# Side-chain replacements in a minibinder against the toxin CcdB

CcdB is the toxin of a bacterial toxin–antitoxin system, and the version targeted here came from Burkholderiales. The binding site combined a hydrophobic patch, formed by helix, strand and loop residues, with exposed backbone available for hydrogen bonding.

Target sequence: MARFDVYRHPDTALRKLTPYLLDVQNNFIDRVASRVVIPLRHAAAFGPRMRDLNPLFDIAGEDVVLDSAALAAFPAAGLKQPVASLLTHRDDIVVALDTLFGSY

Starting sequence of the 66-residue binder: MTEEEKAKARKRRAARTLKRIIKRQSKGMTPEQRREAVLPLHQFLVDEFGDDPELSEEALDLMMAQ

The predicted pose of the binder on its target:
Amino acid sequence: MARFDVYRHPDTALRKLTPYLLDVQNNFIDRVASRVVIPLRHAAAFGPRMRDLNPLFDIAGEDVVLDSAALAAFPAAGLKQPVASLLTHRDDIVVALDTLFGSY
Amino acid sequence: MTEEEKAKARKRRAARTLKRIIKRQSKGMTPEQRREAVLPLHQFLVDEFGDDPELSEEALDLMMAQ
Repeated sequence: MARFDVYRHPDTALRKLTPYLLDVQNNFIDRVASRVVIPLRHAAAFGPRMRDLNPLFDIAGEDVVLDSAALAAFPAAGLKQPVASLLTHRDDIVVALDTLFGSY
Repeated sequence: MTEEEKAKARKRRAARTLKRIIKRQSKGMTPEQRREAVLPLHQFLVDEFGDDPELSEEALDLMMAQ
């Protein structure tokens, strides 16, 4: 379990719109049952996206959008086997987080 | 906007953001589940905004709420 690991959404009912969750939590938080994640939505199902807030990624041939405004704590027990990593896209994710919290 | 005004705005946003996220997520949570959600979110916001008394006070208030 590492920062920017991608997990398939554990709730199959939600996978139609939200196939994945992105882990953005720092790993030094132990003994807490939850981690901070951001949903990755199917791009075709996502409404108008903002370039900086909602970067687009490819996961296993699927276009997904980072729904940064839906950032949330999620039970760590549901985050078991990462299917990909967005570590190479760290800069885009950091820009999205900076945009979400509105430095300007 | 001056650097001081930017810093103050960031502190207020961090506290409001924590409150907003917990309020959105609290539906269907037990008080214990809510407290467990506050801790990782607080630490995440500390990493983004730096530690701040207003943010820490908001986190404590959210954890102690019934």

In the starting model, binder helix 2 set F44 against target V24, V36, L71, L97 and F101. Helix 1 supplied R13, R24 and Q25, which hydrogen-bonded to the target backbone. All structures and outcomes described here were computed, and none was confirmed by experiment. Each variant was compared with the parent sequence, meaning the best design up to that point.

## 1. F44I

The replacement F44I left computed binding about the same, and the parent sequence was retained. Isoleucine kept target V24, V36 and F101, lost L71 and L97, and reached target Q25. Binder I21 meanwhile gained contact with target L71, which may have compensated.

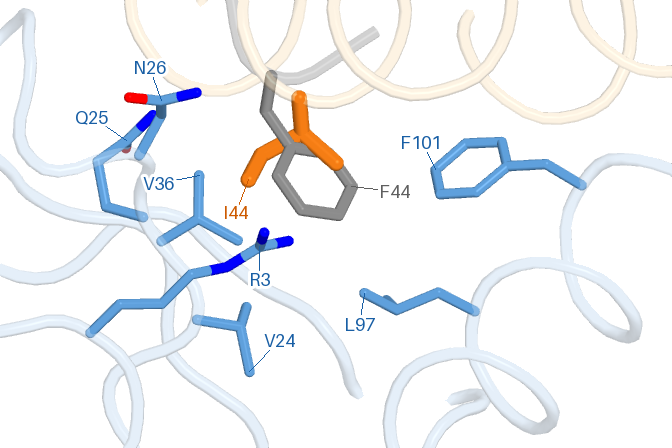
F44I, with the old side chain in gray, the new one in orange, and target residues including V24, V36, L97 and F101 in blue. The close-ups each come from a single predicted structure, whose polar contacts are dashed; the text goes by what most predictions agree on, which may be fewer bonds.

## 2. Q25F

Q25F was predicted to impair binding. The binder's glutamine had rested against target A72 and A73 and hydrogen-bonded to the A73 backbone. Phenylalanine cannot form that side-chain bond, a plausible cause, although the variant could not be placed reliably on the target.

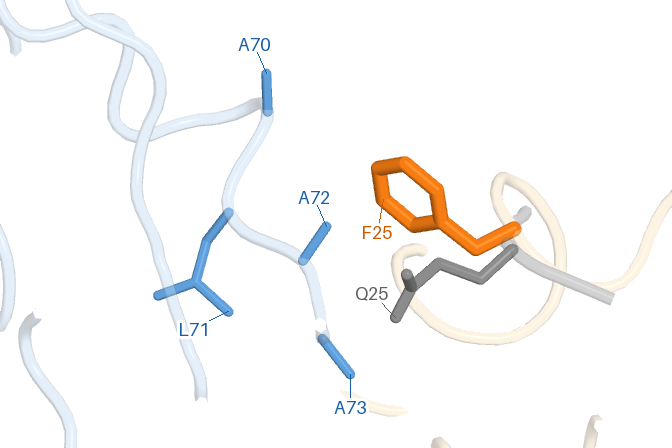
Q25F beside target A70, L71, A72 and A73.

## 3. Q25L

Computed binding also went down with Q25L, and the binder's position was again uncertain. That a smaller hydrophobic residue fared poorly too suggested that glutamine's bond to target A73 mattered.

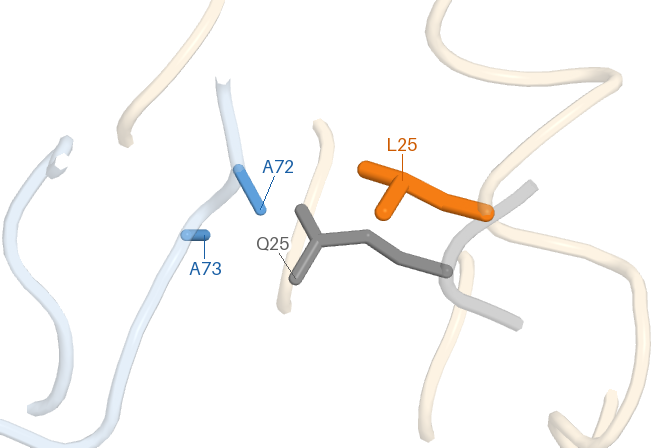
Q25L beside target A72 and A73.

## 4. P40A

P40A was predicted to improve binding and was carried forward. Alanine preserved the backbone hydrogen bond to target Q25 and the contact with S34, while exchanging target V32 for R35. Binder Q43 left target I29, and binder E48 no longer lay near the like-charged target D98. Removing a proline may have relaxed helix 2 into a better fit.

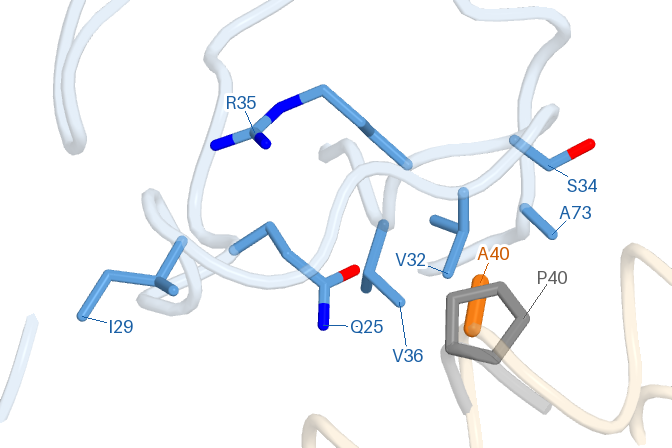
P40A among target residues including Q25, V32, S34 and R35.

## 5. T17I

With T17I, computed binding went up, and this variant became the parent sequence. Threonine had touched target F101, whereas isoleucine reached Y104 as well. Binder R16 and R20 also engaged target Y104, while binder L45 left F101. A larger, wholly nonpolar side chain probably suited these aromatic neighbours.

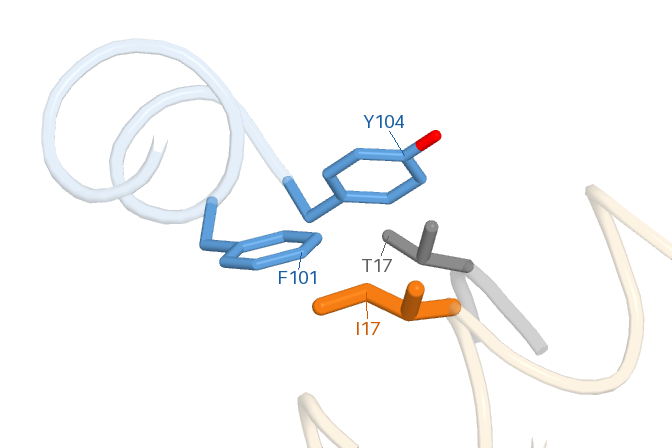
T17I with target F101 and Y104.

## 6. I17V

I17V was predicted to be harmful. Valine still met target F101, but binder positions 16, 17 and 20 all lost target Y104. New contacts between binder R13 and target F101 apparently did not make up for the shorter side chain.

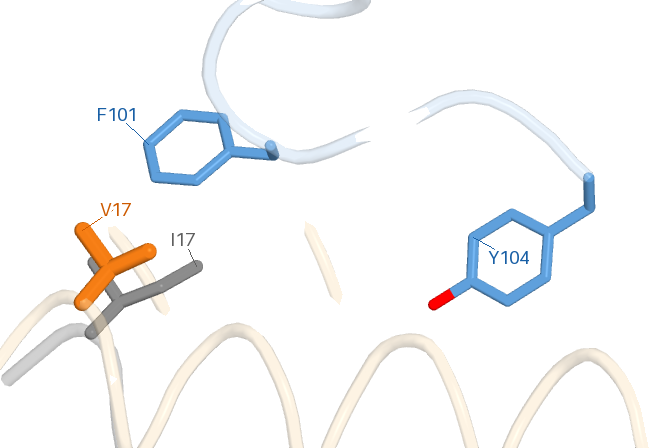
I17V with target F101 and Y104.

## 7. Q25S/A65S

The double replacement Q25S/A65S lowered computed binding. Binder S25 lost glutamine's hold on target A72 and A73, and helix 1 let go of target Y104. Binder position 65, in a loop, made no lasting contact before or after. The short reach of S25 was thus the likelier cause, though the replacements were not tested separately.

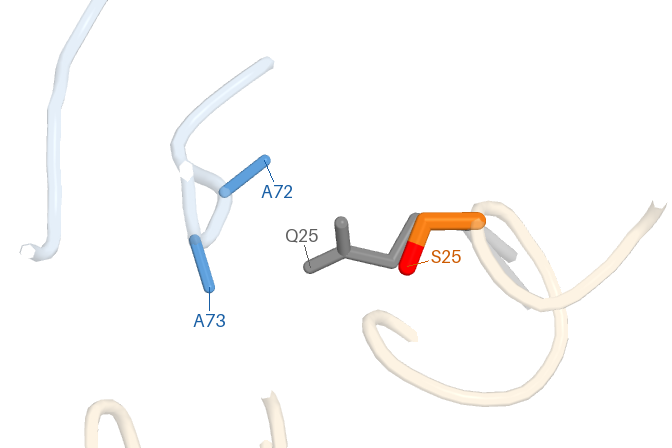
Q25S beside target A72 and A73.

## 8. I17E

I17E was predicted to impair binding. Glutamate remained against target F101, but the binder's contacts with target Y104 disappeared. Holding a carboxylate against a nonpolar ring probably carried a desolvation cost that isoleucine avoided.

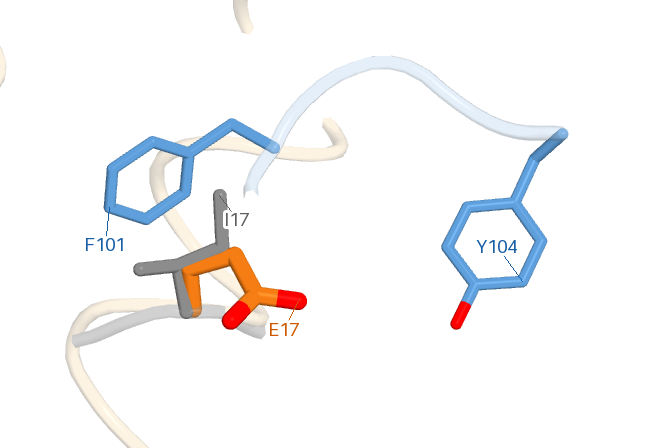
I17E with target F101 and Y104.

## 9. F44E

Computed binding fell sharply with F44E. In the parent sequence, phenylalanine lay against target V24, Q25, V36, L71, L97 and F101, whereas the variant yielded no dependable bound arrangement. This largely hydrophobic patch presumably could not accommodate a charge.

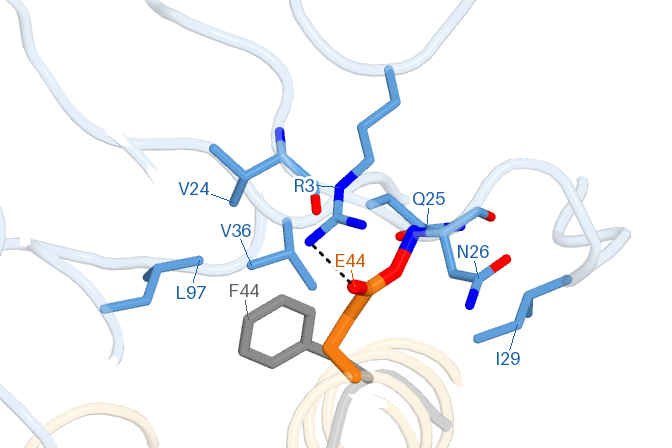
F44E with target residues including V24, V36 and L97.

## 10. F44H

F44H was likewise predicted to be very harmful, and the binder could not be positioned with confidence. Histidine retains a ring but is smaller and more polar than phenylalanine, so aromatic character alone appeared insufficient for this patch.

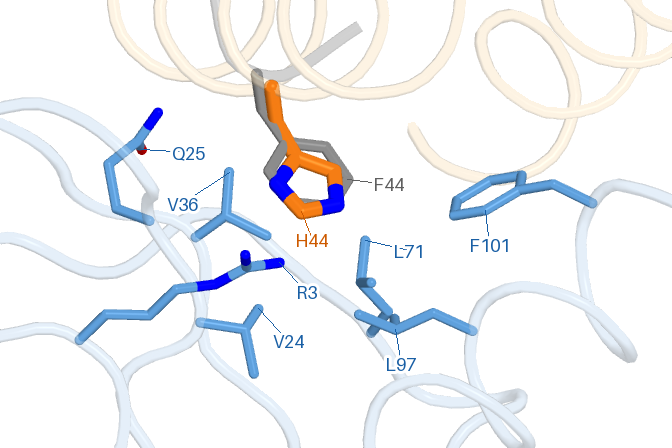
F44H with target residues including V36, L71, L97 and F101.

## 11. I21Y

I21Y was predicted to impair binding severely. Isoleucine had only grazed target L71 and Y104. Tyrosine pressed against L71 and hydrogen-bonded to the target A69 backbone, but binder R16, I17 and R20 lost target Y104. The bulky ring may have shifted helix 1 at a cost greater than its local gains.

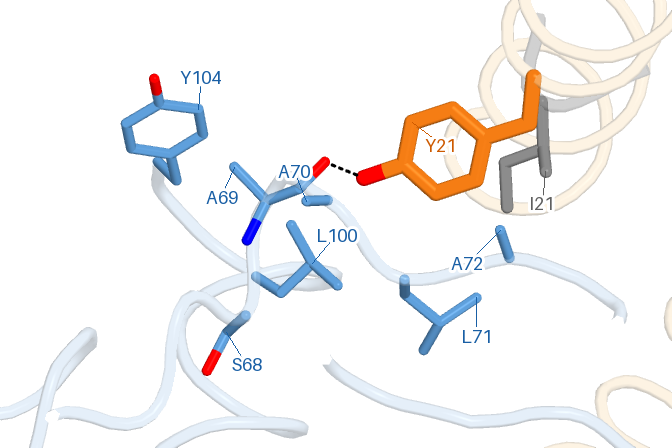
I21Y near target residues including A69, L71 and Y104.

## 12. K11Y/E57K

Computed binding went up with K11Y/E57K, and both replacements entered the parent sequence. Neither position, in helices 1 and 3 respectively, touched the target consistently before or after. Elsewhere, binder A14 and L18 gained target F101 and binder I21 settled against target L71, while the contacts with target Y104 were lost. The benefit seemed indirect and could not be assigned to either replacement, but it showed that a design could improve without Y104.

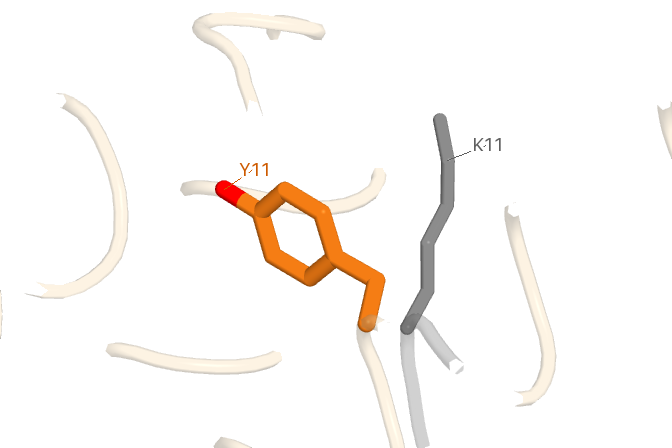
K11Y, with no target residue near enough to be drawn.

## 13. F44V

F44V caused a large drop in computed binding. Valine kept target V36 and F101 but lost V24, L71 and L97. Binder R24 lost its bond to the target L71 backbone, and binder E48 exchanged a salt bridge with target R3 for proximity to the like-charged D98. Valine was probably too small for the patch. The slightly larger isoleucine had been tolerated, though in a different parent sequence.

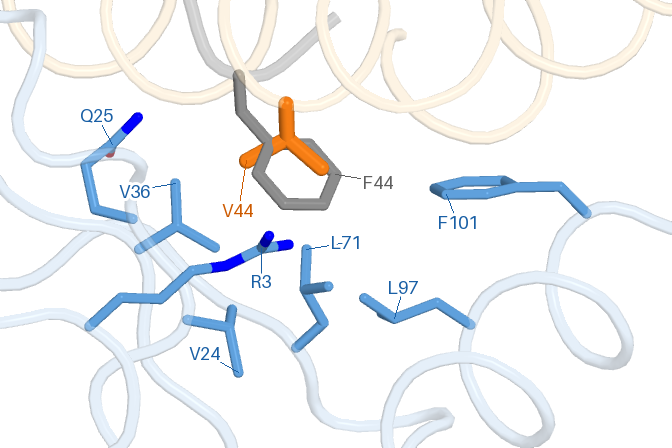
F44V with target residues including V24, V36, L71, L97 and F101.

## 14. E36R/F44V

E36R/F44V was also predicted to be strongly harmful. Binder R36, like the glutamate before it, merely brushed target V32 and S34. Binder V44 again reached only target V36 and F101, so the charge reversal at the periphery did not appear to offset the lost central packing.

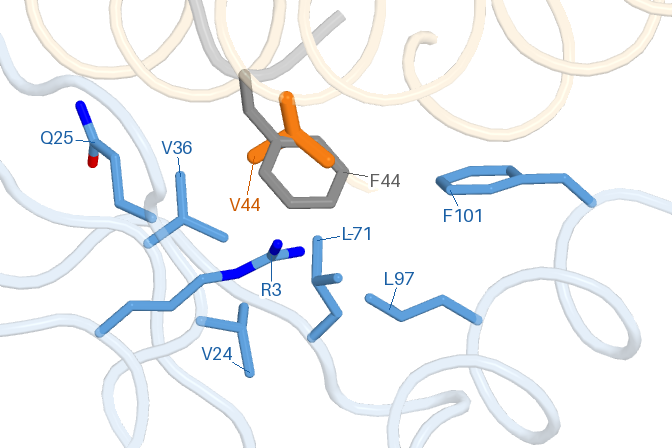
F44V in the double variant, with target residues including V36, L71 and F101.

## 15. L41F/F44M

With L41F/F44M, computed binding went down steeply. Binder F41 added target L71 and A72 to leucine's contacts with V36 and A73. Binder M44 lost target V24, and binder R24 lost its bond to target L71. Crowding at position 41 or a more flexible side chain at 44 could have been responsible, and the pair did not distinguish them.

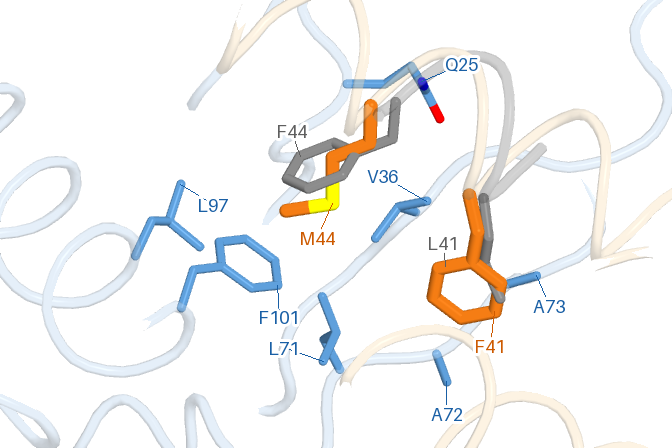
L41F/F44M with target residues including V36, L71, A72, A73 and F101.

## 16. I17N

I17N was predicted to impair binding. Asparagine touched target F101 just as isoleucine had, so the contacts did not explain the result. Its polar amide was probably a poorer partner for the ring, consistent with the results for threonine and glutamate.

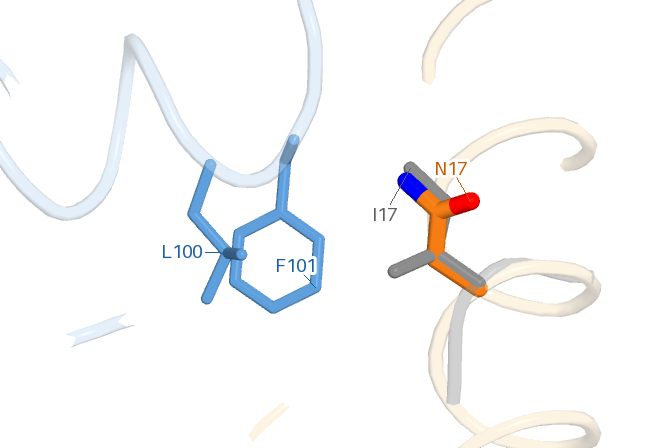
I17N beside target L100 and F101.

## 17. A14T

Computed binding declined with A14T. Both residues lay against target F101, and binder R13 even gained a hydrogen bond to the target G102 backbone. The contacts offered no clear cause, although β-branched threonine is generally less suited to a helix than alanine.

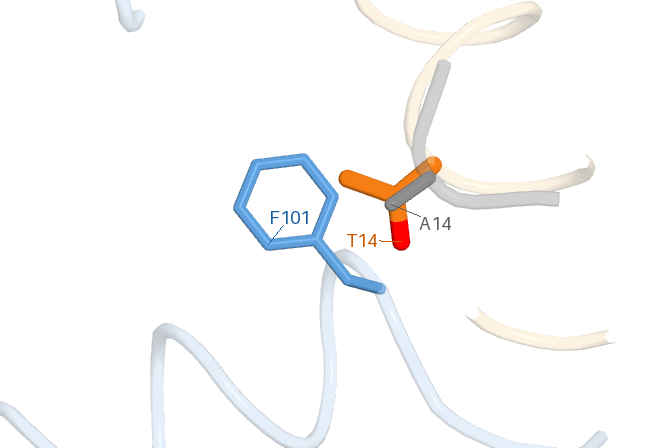
A14T beside target F101.

## 18. L18Y

L18Y was predicted to be highly harmful. Tyrosine maintained leucine's contact with target F101, while binder E36 and F44 gained target A33 and Q25, respectively. These changes did not account for the loss, but a larger, hydroxyl-bearing ring may have fitted poorly in leucine's place.

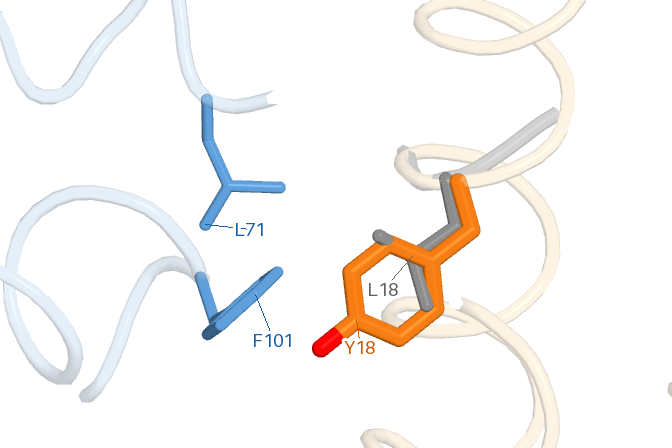
L18Y with target L71 and F101.

## The final design and the preferences of the site

The best design was variant 12, which carried K11Y/T17I/P40A/E57K. Its computed binding was far better than that of the starting design, and its interface was modelled with confidence.

Final sequence: MTEEEKAKARYRRAARILKRIIKRQSKGMTPEQRREAVLALHQFLVDEFGDDPELSKEALDLMMAQ

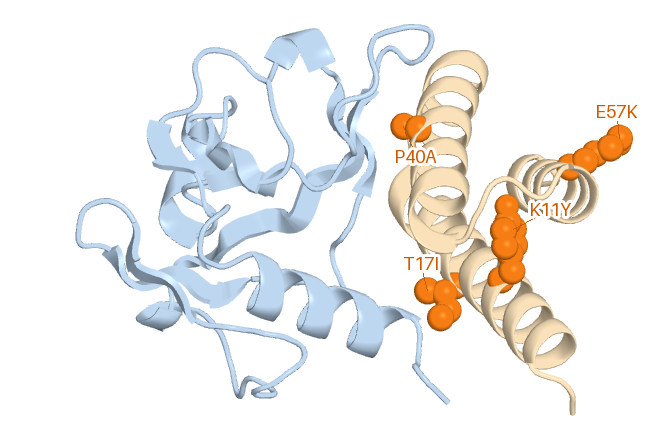
The final complex, with the target in pale blue, the binder in pale orange, and side chains that differ from the start as orange spheres.

The predictions favored a large hydrophobic residue at binder position 44, where phenylalanine spanned target V24, V36, L71, L97 and F101, with binder L41 alongside. Binder A14, I17, L18 and F49 surrounded target F101, and isoleucine was the best residue tried at 17. Around this core, the long polar side chains of binder R13, R24 and Q25 bonded to the target backbone, and binder E48 paired with target R3. Alanine was preferred to proline at binder position 40, and Y11 with K57 helped as a pair from outside the interface.

The predictions disfavored small, polar or charged residues at binder positions 17 and 44, the loss of glutamine at 25, threonine at 14, and tyrosine at 18 or 21. Overall, they favored closely fitting nonpolar side chains bordered by hydrogen bonds to the target backbone, and gave no support to adding bulk simply to gain contacts.